# Side-chain swaps in a minibinder against a cyclic nucleotide-binding protein

Target, a cyclic nucleotide-binding domain-containing protein from Desulfobacter postgatei: MLTNLQDLHDFLSRVPLFSSVPADQIQVIAGLFKKEFYHKGDIICRQDEPGDCMYVIRSGTVSVFKEADGEKIFVTELKRGDFFGEISLLLKASRNSTIEASLDVALFWHVMESEKPGSNQVLQFL

Starting binder, 63 residues: EKLSRLQFAKIIKGTIGERYEEAIRKAEESKDGNDDYKRVVEYYADTYDDLVIAVEELEEEEQ

Folding the sequences together gives this model.
């Protein structure tokens, strides 16, 4: 059995998002991601709520919805290797869509840490 | 070589750009009046625009 860290490293090395990232940097990134599981029907992100992390889909699928005038409008489905939540992470903005597990989903997720002293000299993406 | 916050944002922007281009191609290939594909195109276009802003802000922080 692969360990959680080895499983994440192997997965990240194969997804298009990280295709240009050197293997030694994938090792660093793998140590920073956490694993989370959602059941079909679970809401992972709600539009307009605060968010501070992004997700990469390991297995399963999620549906992307936009909510307008009290209605939930399907936009697209995301699957293994896709990601979401990046806008909230990068712009420190509220979630721009509602994300719902359309099957049982295993995710890897990451919180961007501040560049404050003592916490970020060798952190996540540095 | 380190992966900085800026370089990661650029990678995300590039990946979303590819998804946007794919969505446009699918919309153009469809003959069914394709409001579904329009919504996908709009979603990725909006996401890409936000990523342009994110990259610009990170570039300013690095000067």
């Amino acid at each position: 059995m692969l360990t959680n860290l080895q499983d994440l490293h192997d997965f990240l090395s194969r997804v298009p998002l990280f295709s240009s990232v050197p293997a030694d940097q994938i090792q660093v990134i793998a140590g920073l991601f956490k694993k989370e599981f959602y059941h079909k029907g679970d809401i992972i992100c709600r539009q307009d709520e605060p968010g501070d992390c992004m997700y990469v889909i390991r297995s399963g699928t999620v549906s992307v919805f936009k909510e307008a005038d009290g209605e939930k409008i399907f936009v697209t489905e995301l699957k293994r290797g896709d990601f979401f939540g990046e806008i909230s992470l990068l712009l420190k903005a509220s979630r721009n869509s509602t994300i719902e597990a359309s099957l049982d989903v295993a995710l890897f997720w990451h919180v961007m840490e501040s560049e404050k002293p003592g916490s970020n000299q060798v952190l996540q993406f540095l | 070589e380190k992966l900085s916050r800026l370089q990661f944002a650029k990678i995300i922007k590039g990946t979303i750009g590819e998804r946007y281009e794919e969505a446009i191609r699918k919309a153009e290939e469809s003959k069914d009046g394709n409001d579904d594909y329009k919504r996908v195109v709009e979603y990725y276009a909006d996401t890409y625009d936000d990523l342009v802003i994110a990259v610009e802000e990170l570039e300013e922080e690095e000067q």

The binder lays two helices against the target. Helix 1 covers a mostly hydrophobic patch formed by target L17, F18, M54, F83 and L90, with target D82 at its edge. Helix 2 runs from target I73 and V75 to I87 and L91.

Every verdict on binding is a prediction from a modelled interface, so structures and outcomes alike are computed, not measured. Each trial makes swaps in the parent, the best binder so far, and only an improvement replaces it.

1. Would F8L/Y43W be preferred over the parent? No, the parent is predicted to bind better. In helix 1, L8 trades target F18 and M54 for L17. In helix 2, the bulkier W43 leaves target V64 and V75 for K66. The binder shifts, and its I12 and I16 lose target F83. New contacts elsewhere apparently fail to compensate.

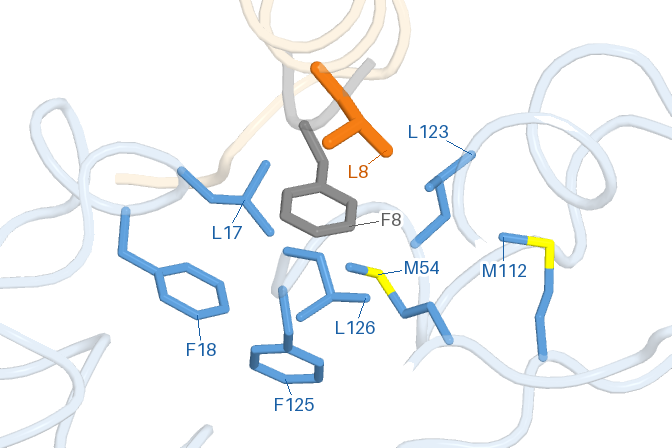
F8L near target L17, F18 and M54, with the old side chain gray, the new one orange and target residues blue. In every panel, a dashed line is a polar contact in that particular model; the discussion ignores those that don't recur across predictions.

2. What does S4A/I12V do to predicted affinity? It lowers it. S4, in the opening loop, has no stable partner, while I12 in helix 1 lies against target L17, M54, F83 and E86. The variant cannot be placed reliably, so contacts cannot show which swap matters.

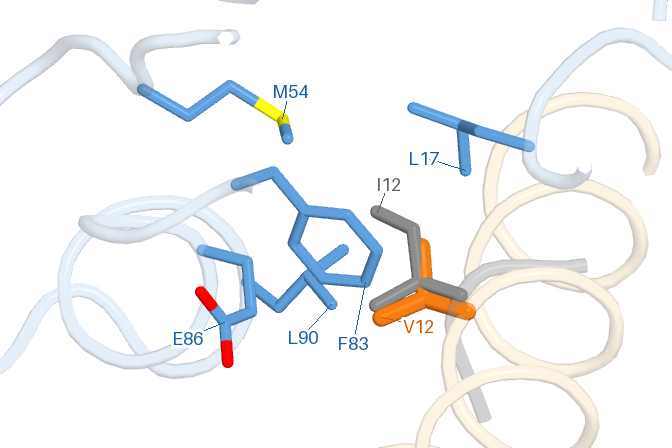
I12V near target L17, M54, F83, E86 and L90.

3. Can I11L/R19K out-bind the parent? Yes, it is predicted to, and it becomes the parent. In helix 1, I11 rests against target L17, whereas L11 only grazes target L17, S20 and V21. K19 keeps the positive charge and the salt bridge to target D82. These contacts do not explain the gain.

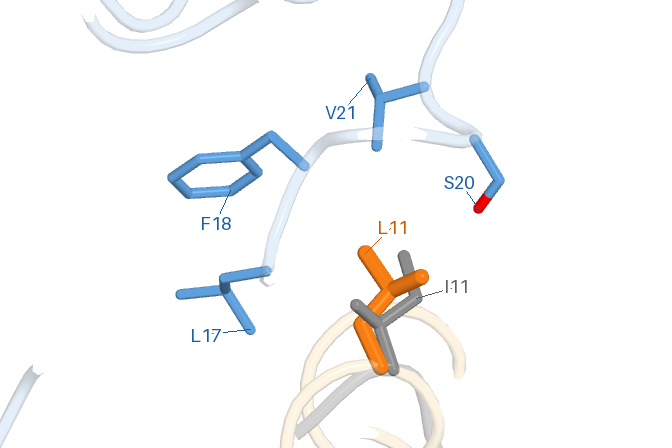
I11L beside target L17, F18, S20 and V21.

4. Is E1N/L11M better, worse or the same? About the same, by prediction. N1 keeps the hydrogen bond to target Q25, which uses the binder's backbone and needs no particular side chain. Flexible M11 settles against target L17, F18 and V21, but the fuller contact brings no net advantage.

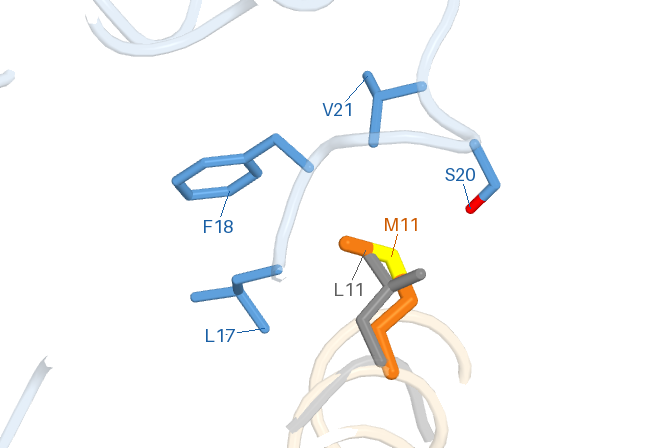
L11M beside target L17, F18, S20 and V21.

5. Would F8D/K19V be favored over the parent? No, its predicted binding is far worse, and its placement is uncertain. D8 replaces a ring that contacts hydrophobic target L17, F18 and M54 with a charge, and V19 cannot form a salt bridge to target D82. Burying a charge and losing an ion pair are both plausible costs.

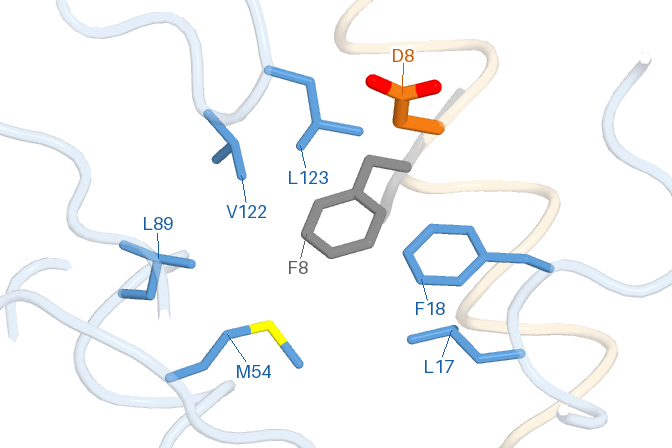
F8D laid onto the earlier design's pose, near target L17, F18 and M54.

6. How does K2A/D50E affect predicted affinity? It holds about steady. In the opening loop, position 2 moves from target L126 to V28. In helix 2, the longer E50 keeps target I87 and exchanges L91 for a hydrogen bond to target N96, possibly an even trade.

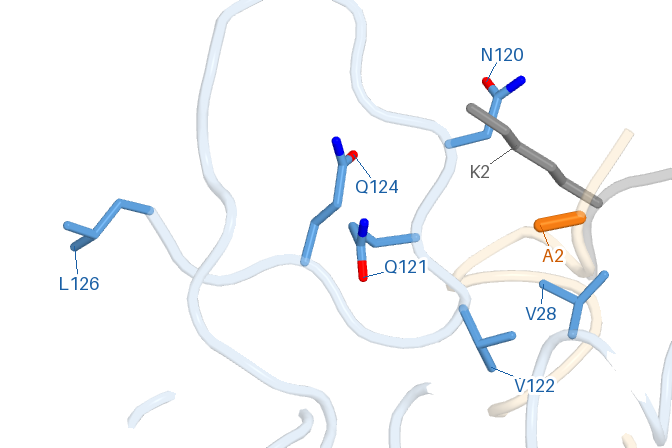
K2A with target V28, V122, Q124 and L126.

7. Can S4A/R39L beat the parent? No, it is predicted to fall short. A4 finds target L123, but L39 in helix 2 only brushes the strand where R39 contacts target I73 and hydrogen-bonds to the F74 backbone. Binder I12 also loses target L17. Leucine's side chain cannot make that bond, a plausible cost, although S4A features in an earlier setback too.

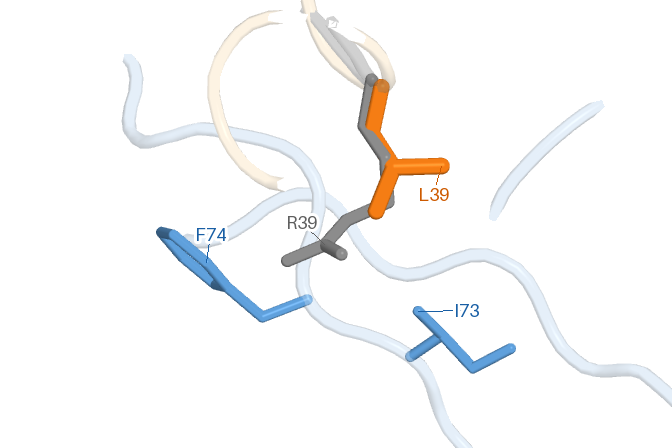
R39L beside target I73 and F74.

8. Is F8V/A54G better, worse or the same? Worse, in the model. V8 leaves target L17, F18 and M54 for F125 and L126. In helix 2, G54 hardly reaches target L91, and binder D50 loses target I87 and L91. Valine may be too short for the patch, while glycine removes a contacting methyl and tends to loosen helices.

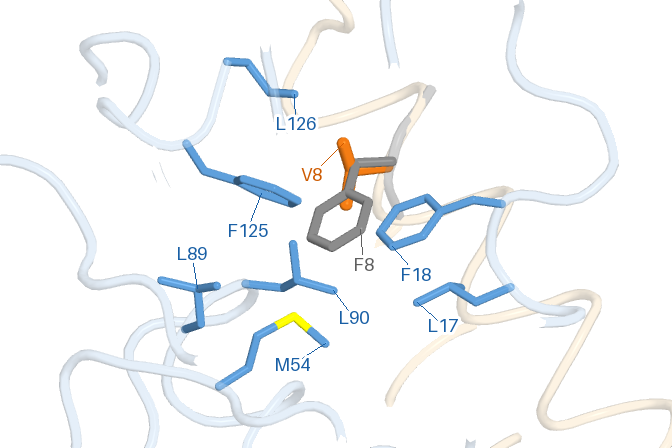
F8V with target L17, F18, M54, F125 and L126.

9. Would E1D/I12V be preferred over the parent? No, neither is predicted to bind appreciably better. D1 preserves the backbone bond to target Q25. V12 loses target M54 but keeps L17, F83, E86 and L90. Thus I12V, part of the setback in trial 2, is tolerated in this setting.

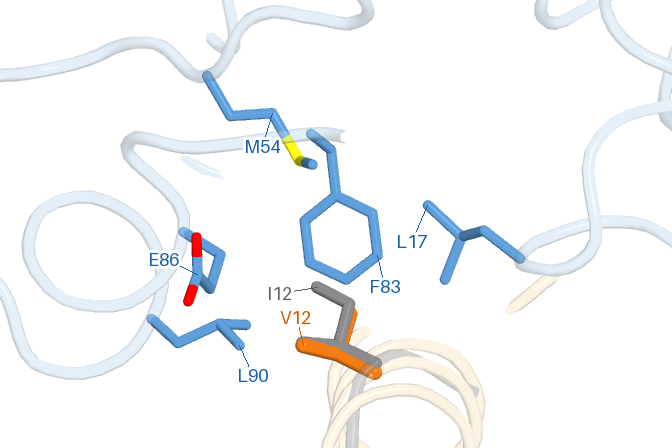
I12V among target L17, M54, F83, E86 and L90.

10. What does F8L/A54V do to predicted affinity? It reduces it. L8 only skims target F18 and M112, giving up L17 and M54. The larger V54 adds target L90 to L91. A poorly seated position 8 could be responsible, but so could valine's branched bulk in helix 2.

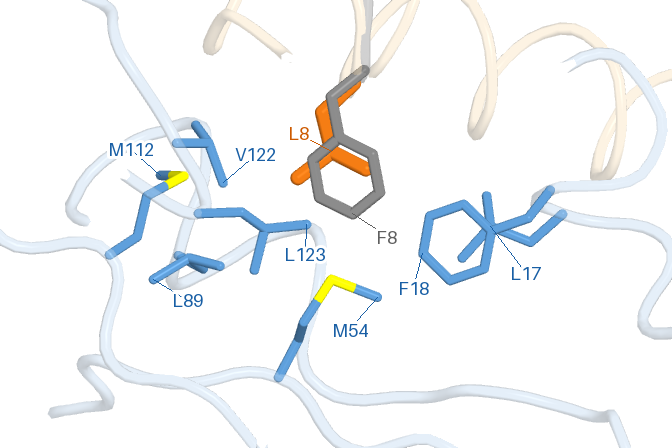
F8L near target L17, F18, M54 and M112.

11. Can R5P/T47N/L58H out-bind the parent? No, it is predicted to fall far short, with no dependable binding arrangement. R5, early in helix 1, hydrogen-bonds to the target L90 backbone and contacts target M112. Proline cannot donate that bond and may distort the helix. In helix 2, T47 touches target I87, while L58 has no regular partner. No swap can be singled out.

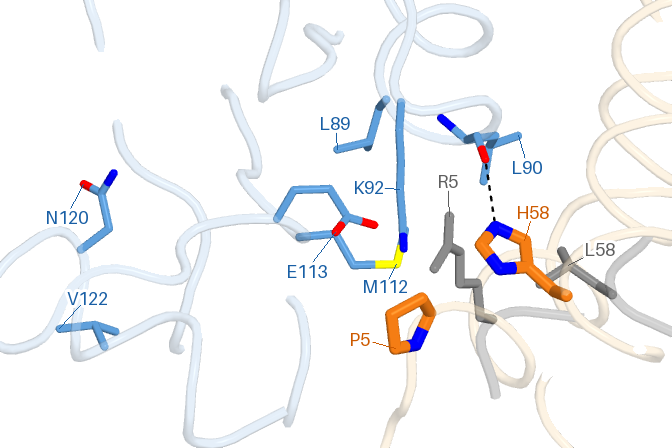
R5P and L58H, with target L89, L90, K92 and M112.

12. Is L3R/I12L better, worse or the same? The prediction is worse. In the opening loop, L3 lightly touches target Q25, I29 and L123, whereas charged R3 finds no lasting partner. L12 loses target M54. The binder shifts toward target L123, parting its F8 from target F18 and its D50 from target L91. Either swap could drive that movement.

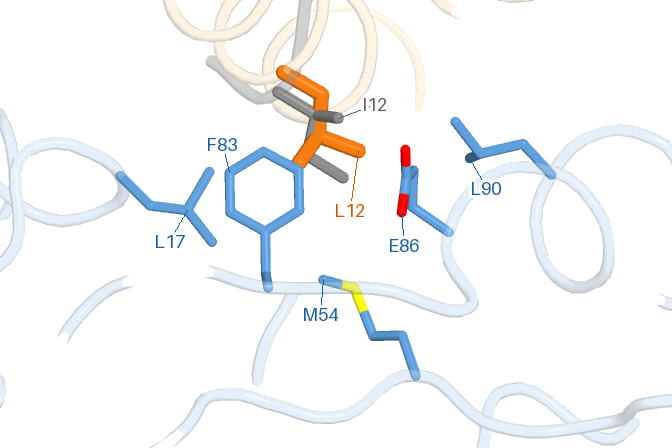
I12L among target L17, M54, F83, E86 and L90.

13. Would I12A/T15V be favored over the parent? Yes, it is predicted to bind better and takes over as parent. A12 retains only target F83, but binder F8 now also reaches target E86 and L90, and binder L3 settles against target I29. In helix 1, V15 replaces threonine's hydroxyl with a methyl and adds target P16 to F83. Alanine may let its neighbors seat better, while valine suits this nonpolar surface.

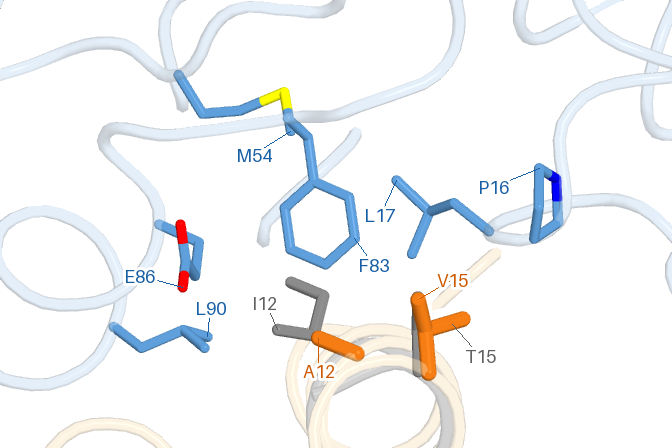
I12A and T15V with target P16, L17, F83, E86 and L90.

14. What does E1S/F8L do to predicted affinity? It raises it, and both swaps are kept. S1 hydrogen-bonds to target Q25, which E1 now only grazes. L8 gives up target F18 and E86 but holds L17, M54 and L90, while binder Y43 loses target T76. Leucine seats more fully than in trials 1 and 10, perhaps because position 12 is now small, though the gain could come from S1.

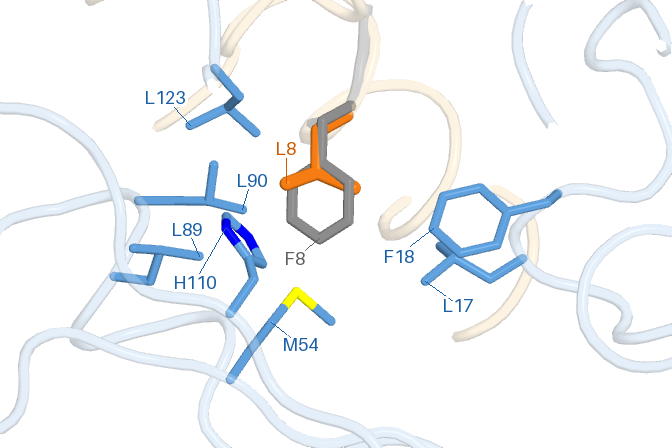
F8L among target L17, F18, M54 and L90.

15. Can K2P/E22A/T47N beat the parent? Yes, by prediction, and all three swaps carry forward. P2 loses a backbone bond to target Q25 and makes only light contacts, though it may stiffen the loop. Position 22 in helix 1 stays clear of the target. N47 trades target I87 for a hydrogen bond to target N96, a suitable pairing of amides. Binder R5 gains a bond to the target L89 backbone, and binder Y43 regains target T76. The added bonds may explain the gain.

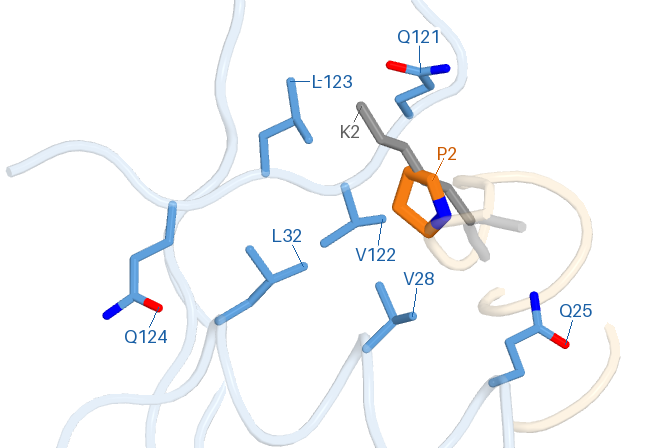
K2P near target Q25, V28, L32, Q121 and L123.

16. Is E42D/L58H better, worse or the same? Far worse, the model predicts. Both sit in helix 2. Position 42 has no stable target contact either way, and H58 loses leucine's faint touch on target L90. The binder shifts, and its R5 loses the bond to target L89. Such small contact changes hardly explain the drop, and an effect on the binder's own fold is possible.

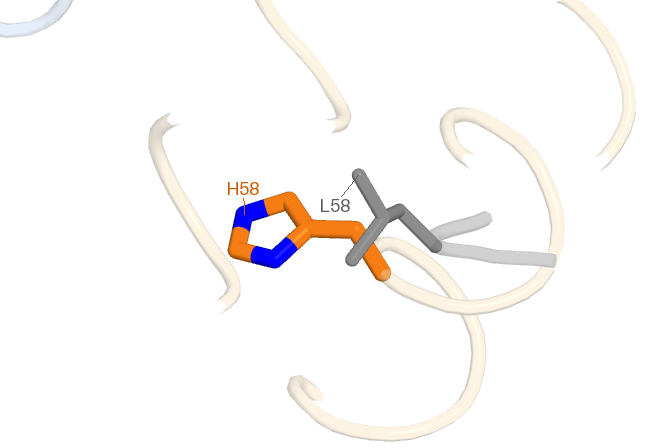
L58H with the old binder laid onto the new pose, where no target residue is close enough to draw.

The best design comes from trial 15 and carries E1S/K2P/F8L/I11L/I12A/T15V/R19K/E22A/T47N. It has a confidently modelled interface and is predicted to bind far better than the start.

Final binder: SPLSRLQLAKLAKGVIGEKYEAAIRKAEESKDGNDDYKRVVEYYADNYDDLVIAVEELEEEEQ

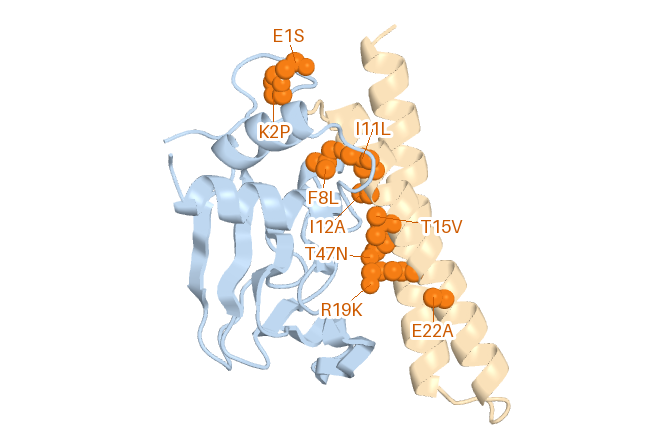
The final complex, with the target pale blue, the binder pale orange and side chains that differ from the start as orange spheres.

Since no swap is tested alone, the lessons are inferences. The predictions favor a nonpolar face on helix 1, with binder L8 against target L17, M54 and L90, binder L11 by target V21, and compact binder A12 and V15 beside I16 over target F83. Binder L3 extends this face to target F18 and I29. Polar anchors flank it: binder R5 bonds to the backbone of target L89 and L90, and positive binder K19 pairs with target D82.

On helix 2, the favored design keeps R39 for the target F74 backbone, Y43 against target V64, V75 and T76, and the amide of N47 for target N96. Binder D50, L51 and small A54 cover target I87 and L91.

The predictions disfavor variants with a charge at binder position 3 or 8, valine at 8 or 19, proline at 5, leucine at 12 or 39, tryptophan at 43, or glycine or valine at 54. Both variants with alanine at 4 fare worse, and both with histidine at 58 fare far worse.